The target was a WXG100 family type VII secretion target from Actinomycetes.

Target sequence: MALTAELSTLEALYTTLKNNVTNAYEIRTSTDRDLGNAVWETPNAEAFRAAWEQFRPHLQKFEETLAAAATDVANNHNNNAAVNGVNDAPNLAPVSPL

Starting minibinder sequence: DDDDDDDDDDDLDEEALKALRNYNDHKLAFFEAILSVYAAAGDGDDDDDDEIKAALANFVSANITLLRVVAKSTGTDLSNAIRDLEDFLDEIES

Predicted starting complex, target first:
């Protein structure tokens, strides 16, 4: 049963990382959309757009890095399940950045 | 009998759950910091960039900690994921 607890822990970590890729993506894309469609035309809006453009690549790289981390977790999980003959473990798919 | 108290296994599972909870706390703080800065964009404060990057760095560090704890508790090698996040942390703190 320790193996089953280990697999469940990896599944929970995978889900957490995958959800955070989605959350970061949703923030990035909704901010892009709001700025692209904004009726907001003050000098402070221009400063915000400039700051966002500087930060945005870091957020996108974070999404890519988390997706790679989730895929590494999935691979470790799937390999452990296969090597130990755990037939009822879910197969965790690789995570691509959105 | 106390030798099988399972405090090692329970501690590792509980430690992983605590690391996950701490991770979620830093996740919320990071996303709230993003939303707060952009919602208050009328301020035009130069320090906003530093606050967002600091919150991201803290969240990345929480990810690294969680991966280390889970790798230890599950006996798995997550060093590729940890290295990628450490490299990213160095990039955003440079």

All structures and binding outcomes below were computational predictions, not experimental measurements.

## Mutant 1: Y23T, T74G

The Y23T/T74G variant was predicted to be far less able to bind than the starting design, which remained the template (the best design so far). Binder Y23 had lain against target T16 and N20, hydrogen-bonding to the latter, while binder T74 had met target E6, T9 and L10. The mutant could not be placed reliably on the target. Shrinking both side chains may have removed needed support, but their effects could not be separated.

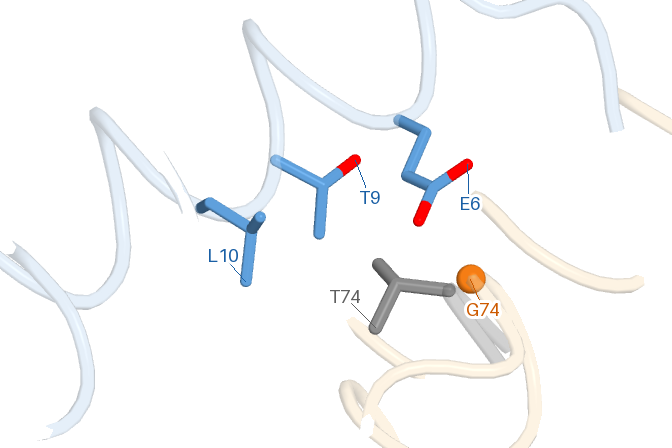
T74G beside target E6, T9 and L10, with the old side chain in gray, the new residue in orange and target residues in blue. In every panel, a dashed line is a polar contact in that particular model; the description keeps to bonds found in a majority of the models.

## Mutant 2: L78I

L78I, in the loop before binder helix 3, strongly disfavored predicted binding and was dropped. Leucine had touched target V73 and N76. Isoleucine touched D72 and V73 instead, and the backbone of binder A81 lost its hydrogen bond to target D72. Branching closer to the backbone may have shifted how the loop sat.

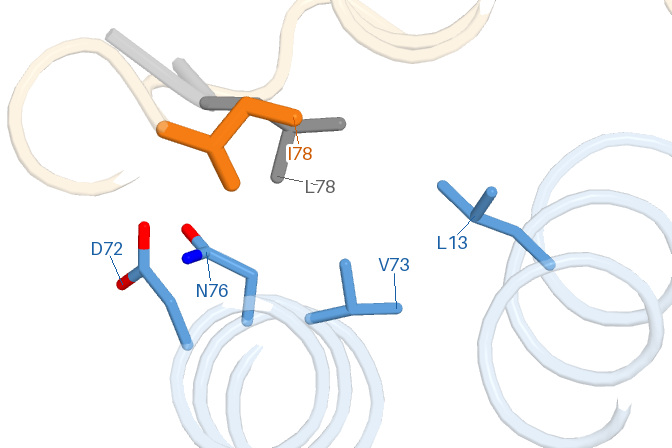
L78I with target L13, D72, V73 and N76.

## Mutant 3: D49P, D77E, A81M

For D49P, D77E and A81M together, the computed binding call was greatly weakened relative to the template, which was kept. Binder D49 had only grazed the target, whereas binder D77 and A81 had made backbone hydrogen bonds to target N76 and D72, respectively. No dependable complex emerged. Proline could have disturbed helix 2, or methionine could have crowded target A69, where alanine had fitted.

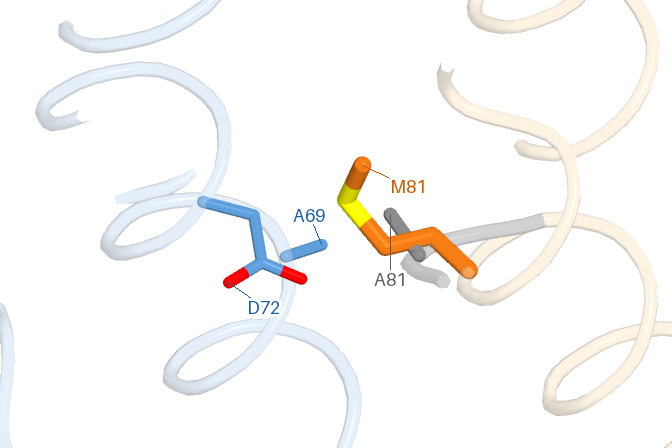
A81M with target A69 and D72.

## Mutant 4: L56A

Once L56A was made, the binder was expected to grip the target far more loosely, so the template stood. L56, on binder helix 2, had rested against target F55 and F62; with alanine, the binding arrangement became uncertain. A methyl group was probably too short to fill the space by these aromatic rings.

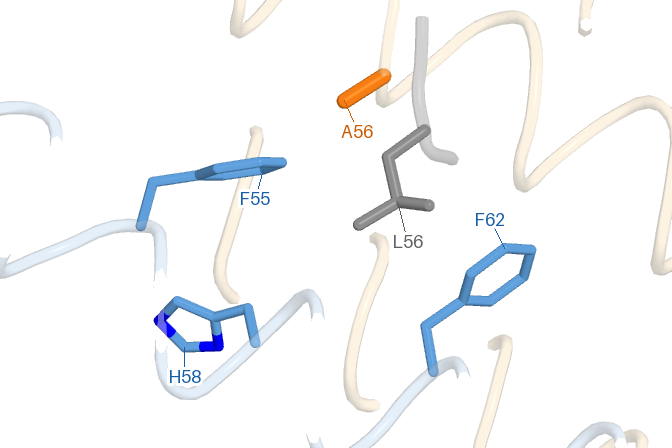
L56A with target F55, H58 and F62.

## Mutant 5: T74L

T74L was evaluated for its effect on binding, and the prediction was unfavorable. At the end of binder helix 2, leucine met target E6, T9 and L10, just as threonine had. Nearby, binder V70 lost target T9, and binder T76 replaced the D77 backbone as hydrogen-bond partner of target N76. More distant contacts also shifted, suggesting that the larger side chain had nudged the binder. The template kept T74.

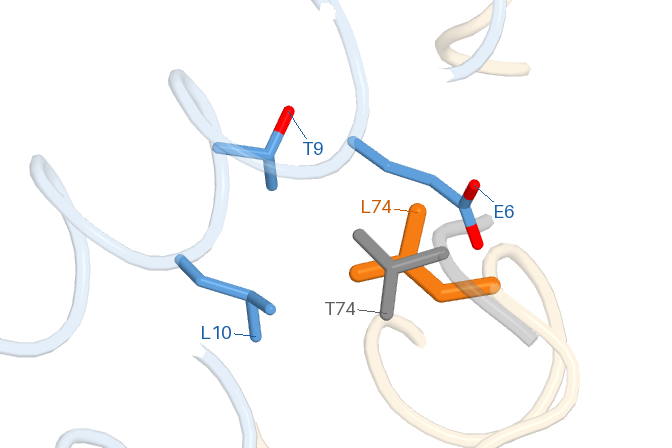
T74L with target E6, T9 and L10.

## Mutant 6: L85F

L85F gave what was likely a better binder than the template, according to the prediction. From binder helix 3, leucine had reached only target T65, whereas phenylalanine spread across F62, T65, L66 and A69. The broad ring seemed to fill this mostly nonpolar patch well enough to outweigh a lost contact between binder L67 and target L13. This mutant became the template.

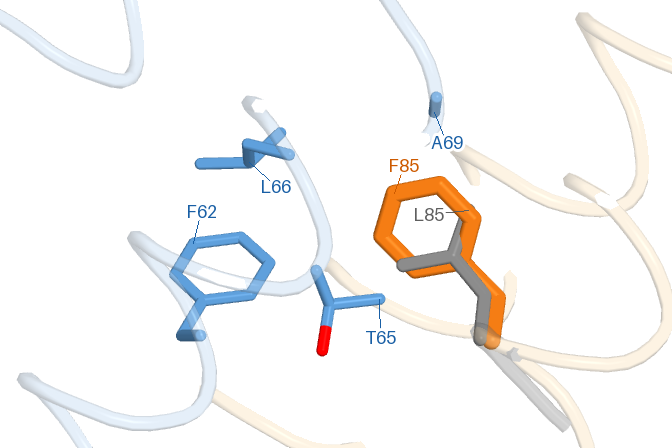
L85F with target F62, T65, L66 and A69.

## Mutant 7: I52S, L78V, A81N

The I52S/L78V/A81N variant was modelled as far less able to bind and was set aside. Binder S52 still touched target F55, though serine offers less nonpolar surface than isoleucine. Binder N81 stayed against target A69 and hydrogen-bonded to D72. Binder V78, however, made no lasting contact where leucine had reached target V73 and N76. That loss echoed the trouble with L78I, although the mutation was not isolated here.

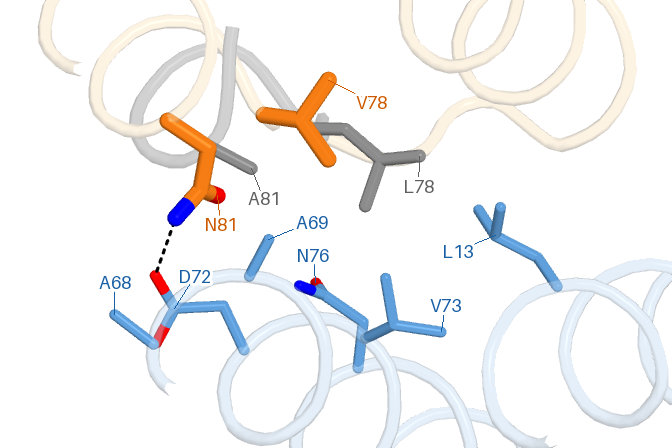
A81N and L78V with target A69, D72, V73 and N76.

## Mutant 8: V37N, A81N

V37N and A81N together disfavored binding in the prediction, and neither was retained. V37, on binder helix 1, had packed against target F48, which the polar asparagine hardly reached. Binder N81 again met target A69 and D72, while binder F31 and I34 lost target A24 and F55, respectively. Poorer nonpolar packing along helix 1 was a plausible cause, but a cost from A81N could not be excluded.

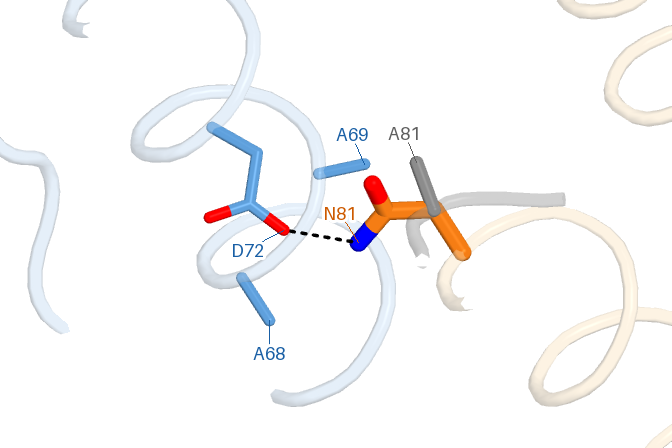
A81N with target A68, A69 and D72.

## Mutant 9: L56F

With L56F made, the binder was expected to grip about as tightly as the template, which stayed unchanged. Phenylalanine kept leucine's contacts with target F55 and F62 and added H58, but binder Y38 lost target T31 and binder K53 lost target F55. The gain and losses may have cancelled. Unlike alanine, either large hydrophobic residue appeared adequate here.

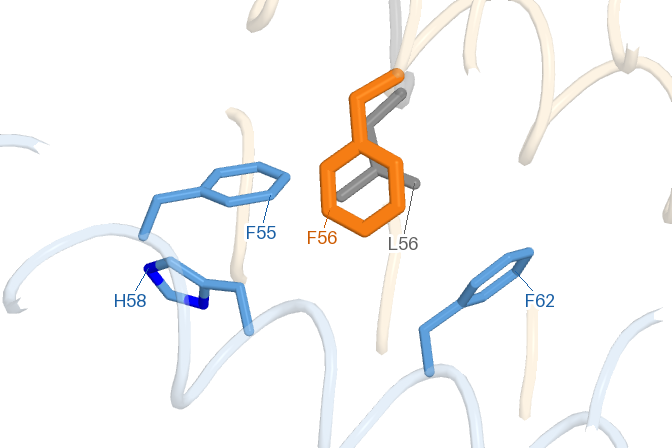
L56F with target F55, H58 and F62.

## Mutant 10: Y23H, K53Y

Y23H with K53Y was predicted to make a better binder than the template. Binder H23 preserved tyrosine's contact with target T16 and its hydrogen bond to N20. Binder Y53 lay against target F55 and H58, where lysine had met only F55, plausibly because a ring suited those aromatic neighbors. Binder K27 and N63 also gained hydrogen bonds to target N23 and N20, respectively, though some helix 1 packing was lost. Neither mutation could be credited alone, and both entered the template.

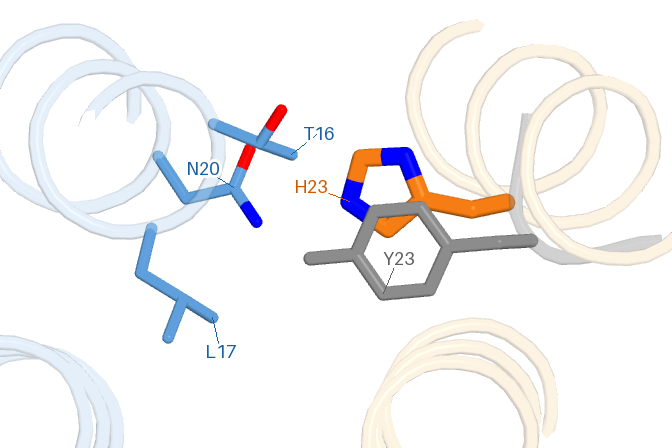
Y23H with target T16, L17 and N20.

## Mutant 11: F31G, D47P, L56F

The F31G/D47P/L56F variant was computed to be better able to bind, and it became the template. Binder F31 had covered target N23, A24 and I27; glycine merely brushed I27, which binder F30 now reached. In the loop after binder helix 1, D47 had lacked a stable partner, whereas proline settled against target N44, A47 and F48. Binder F56 added target H58 and L59 to leucine's contacts. Since L56F alone had been neutral on an earlier template, the rigid, nonpolar proline was an attractive but unproven explanation.

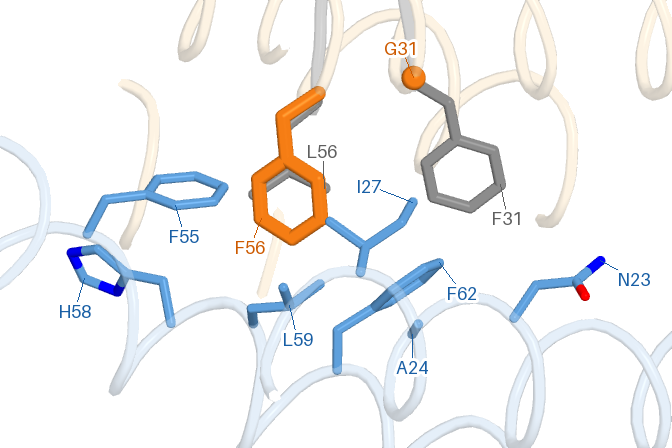
L56F and F31G with target N23, A24, I27, F55, H58, L59 and F62.

## Mutant 12: G42S

G42S, at the end of binder helix 1, had a neutral influence on predicted binding and was not adopted. Glycine and serine both only skimmed target W40, so the hydroxyl apparently found little to do. Binder A41 lost target F48 and binder P47 lost target N44, without evident cost.

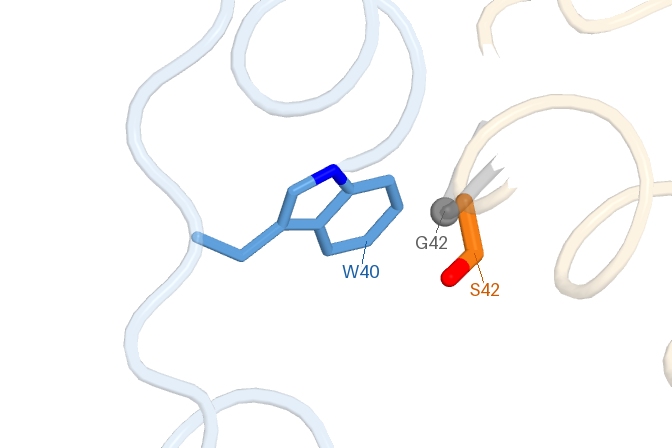
G42S with target W40.

## Mutant 13: D46R, F59Q, L66M

The computed binding call for D46R, F59Q and L66M was much weakened, leaving the template in place. Binder loop residue 46 remained marginal to target N44, and binder M66 kept target L13 while adding T16. On binder helix 2, F59 had spanned target N20 and F62, but glutamine retained only F62. Binder N63 also lost its hydrogen bond to target N20, and binder H23 lost target T16. Removing the ring may have loosened this region, though the other mutations could have contributed.

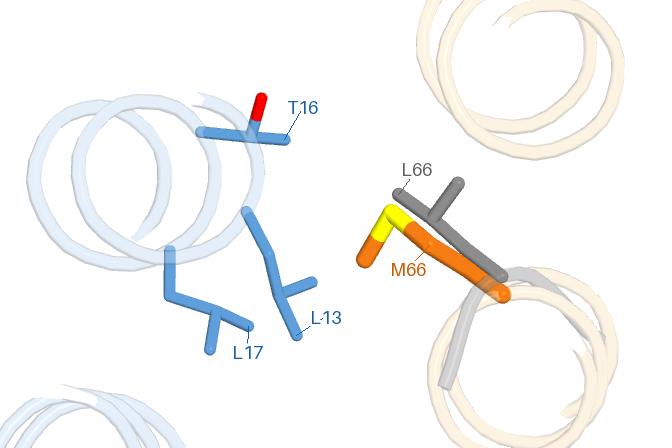
L66M with target L13, T16 and L17.

## Mutant 14: F30Y

After F30Y, the binder was expected to hold the target more loosely than the template did. F30, on binder helix 1, had nestled among target I27, F55 and L59; tyrosine kept only I27. Binder Y38 also traded target L35 for T31. The added hydroxyl was probably hard to accommodate in such a nonpolar pocket, and F30 stayed.

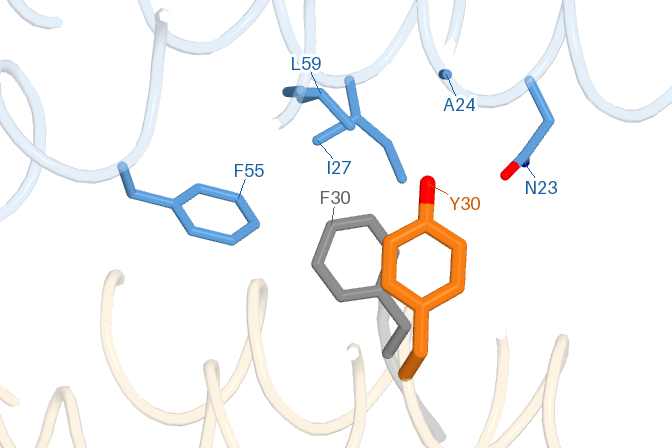
F30Y with target N23, A24, I27, F55 and L59.

## Mutant 15: A81S, D84N

A81S and D84N were evaluated together, and the predicted effect on binding was neutral. On binder helix 3, serine kept alanine's contact with target A69 and added a hydrogen bond to D72, while binder residue 84 stayed at the fringe of target T65. The new bond may only have replaced one with water. Neither mutation was carried forward.

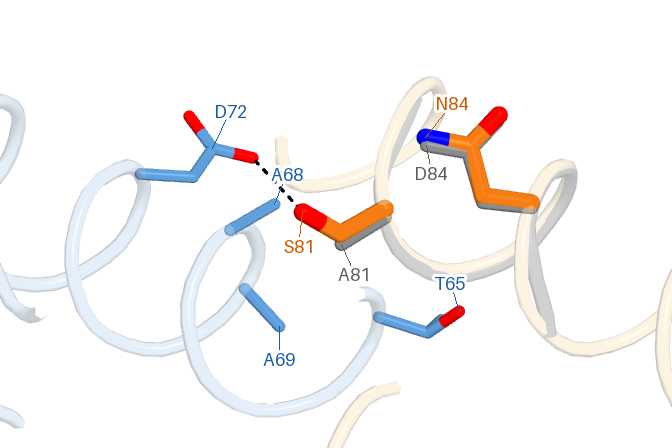
A81S and D84N with target T65, A68, A69 and D72.

## Mutant 16: F56L, T74V

F56L with T74V was predicted to be on par with the template, which was retained. Binder L56 gave up target H58 and L59 but held F55 and F62, consistent with the earlier tie between leucine and phenylalanine. Binder V74 kept threonine's contacts with target E6, T9 and L10. Valine resembles threonine in shape, so compact size seemed to matter more there than the hydroxyl.

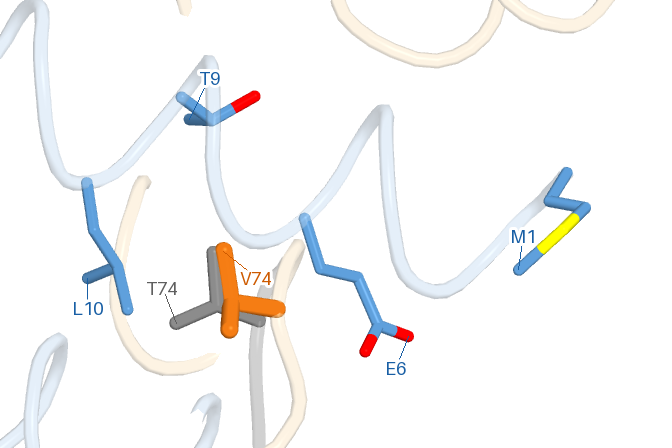
T74V with target M1, E6, T9 and L10.

## Final design

The best design overall was mutant 11, carrying Y23H, F31G, D47P, K53Y, L56F and L85F. Its predicted binding was far better than that of the starting design, and its interface was modelled with confidence.

Final sequence: DDDDDDDDDDDLDEEALKALRNHNDHKLAFGEAILSVYAAAGDGDDPDDDEIYAAFANFVSANITLLRVVAKSTGTDLSNAIRDFEDFLDEIES

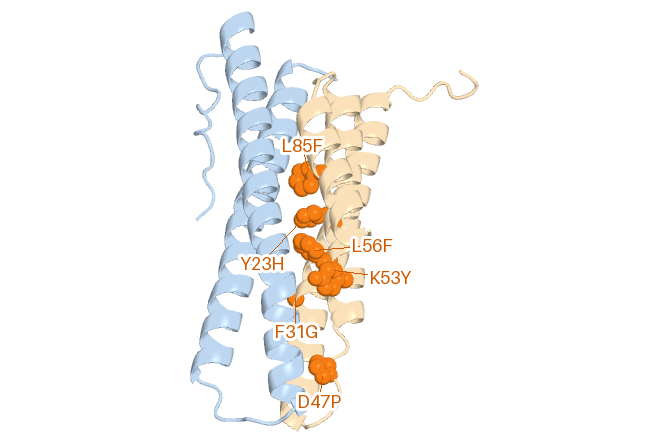
The whole final complex, with the target in pale blue, the binder in pale orange and side chains that differ from the start as orange spheres.

## What the predictions favored

The predictions favored large hydrophobic side chains against target F55, L59, F62 and L66. That meant phenylalanine over tyrosine at binder position 30, leucine or phenylalanine at 56, and phenylalanine at 85, the only improvement traced to a single mutation. Toward target E6, T9 and L10, binder position 74 suited compact threonine or, apparently, valine. Beside target V73, binder position 78 did best with leucine.

Evidence from combined mutations was less direct. It supported binder P47 and V37 against target F48, binder Y53 against target F55 and H58, and a small alanine or serine at binder position 81. It also supported keeping binder F59 beside target N20, which was hydrogen-bonded by binder H23, K27 and N63. The ring at binder position 31 appeared dispensable in the final combination.

The binder changes to avoid were alanine at 56, tyrosine at 30, leucine at 74 and isoleucine at 78. Less certainly, the predictions also counted against valine at 78, larger side chains at 81 and polar replacements at 37, 52 and 59.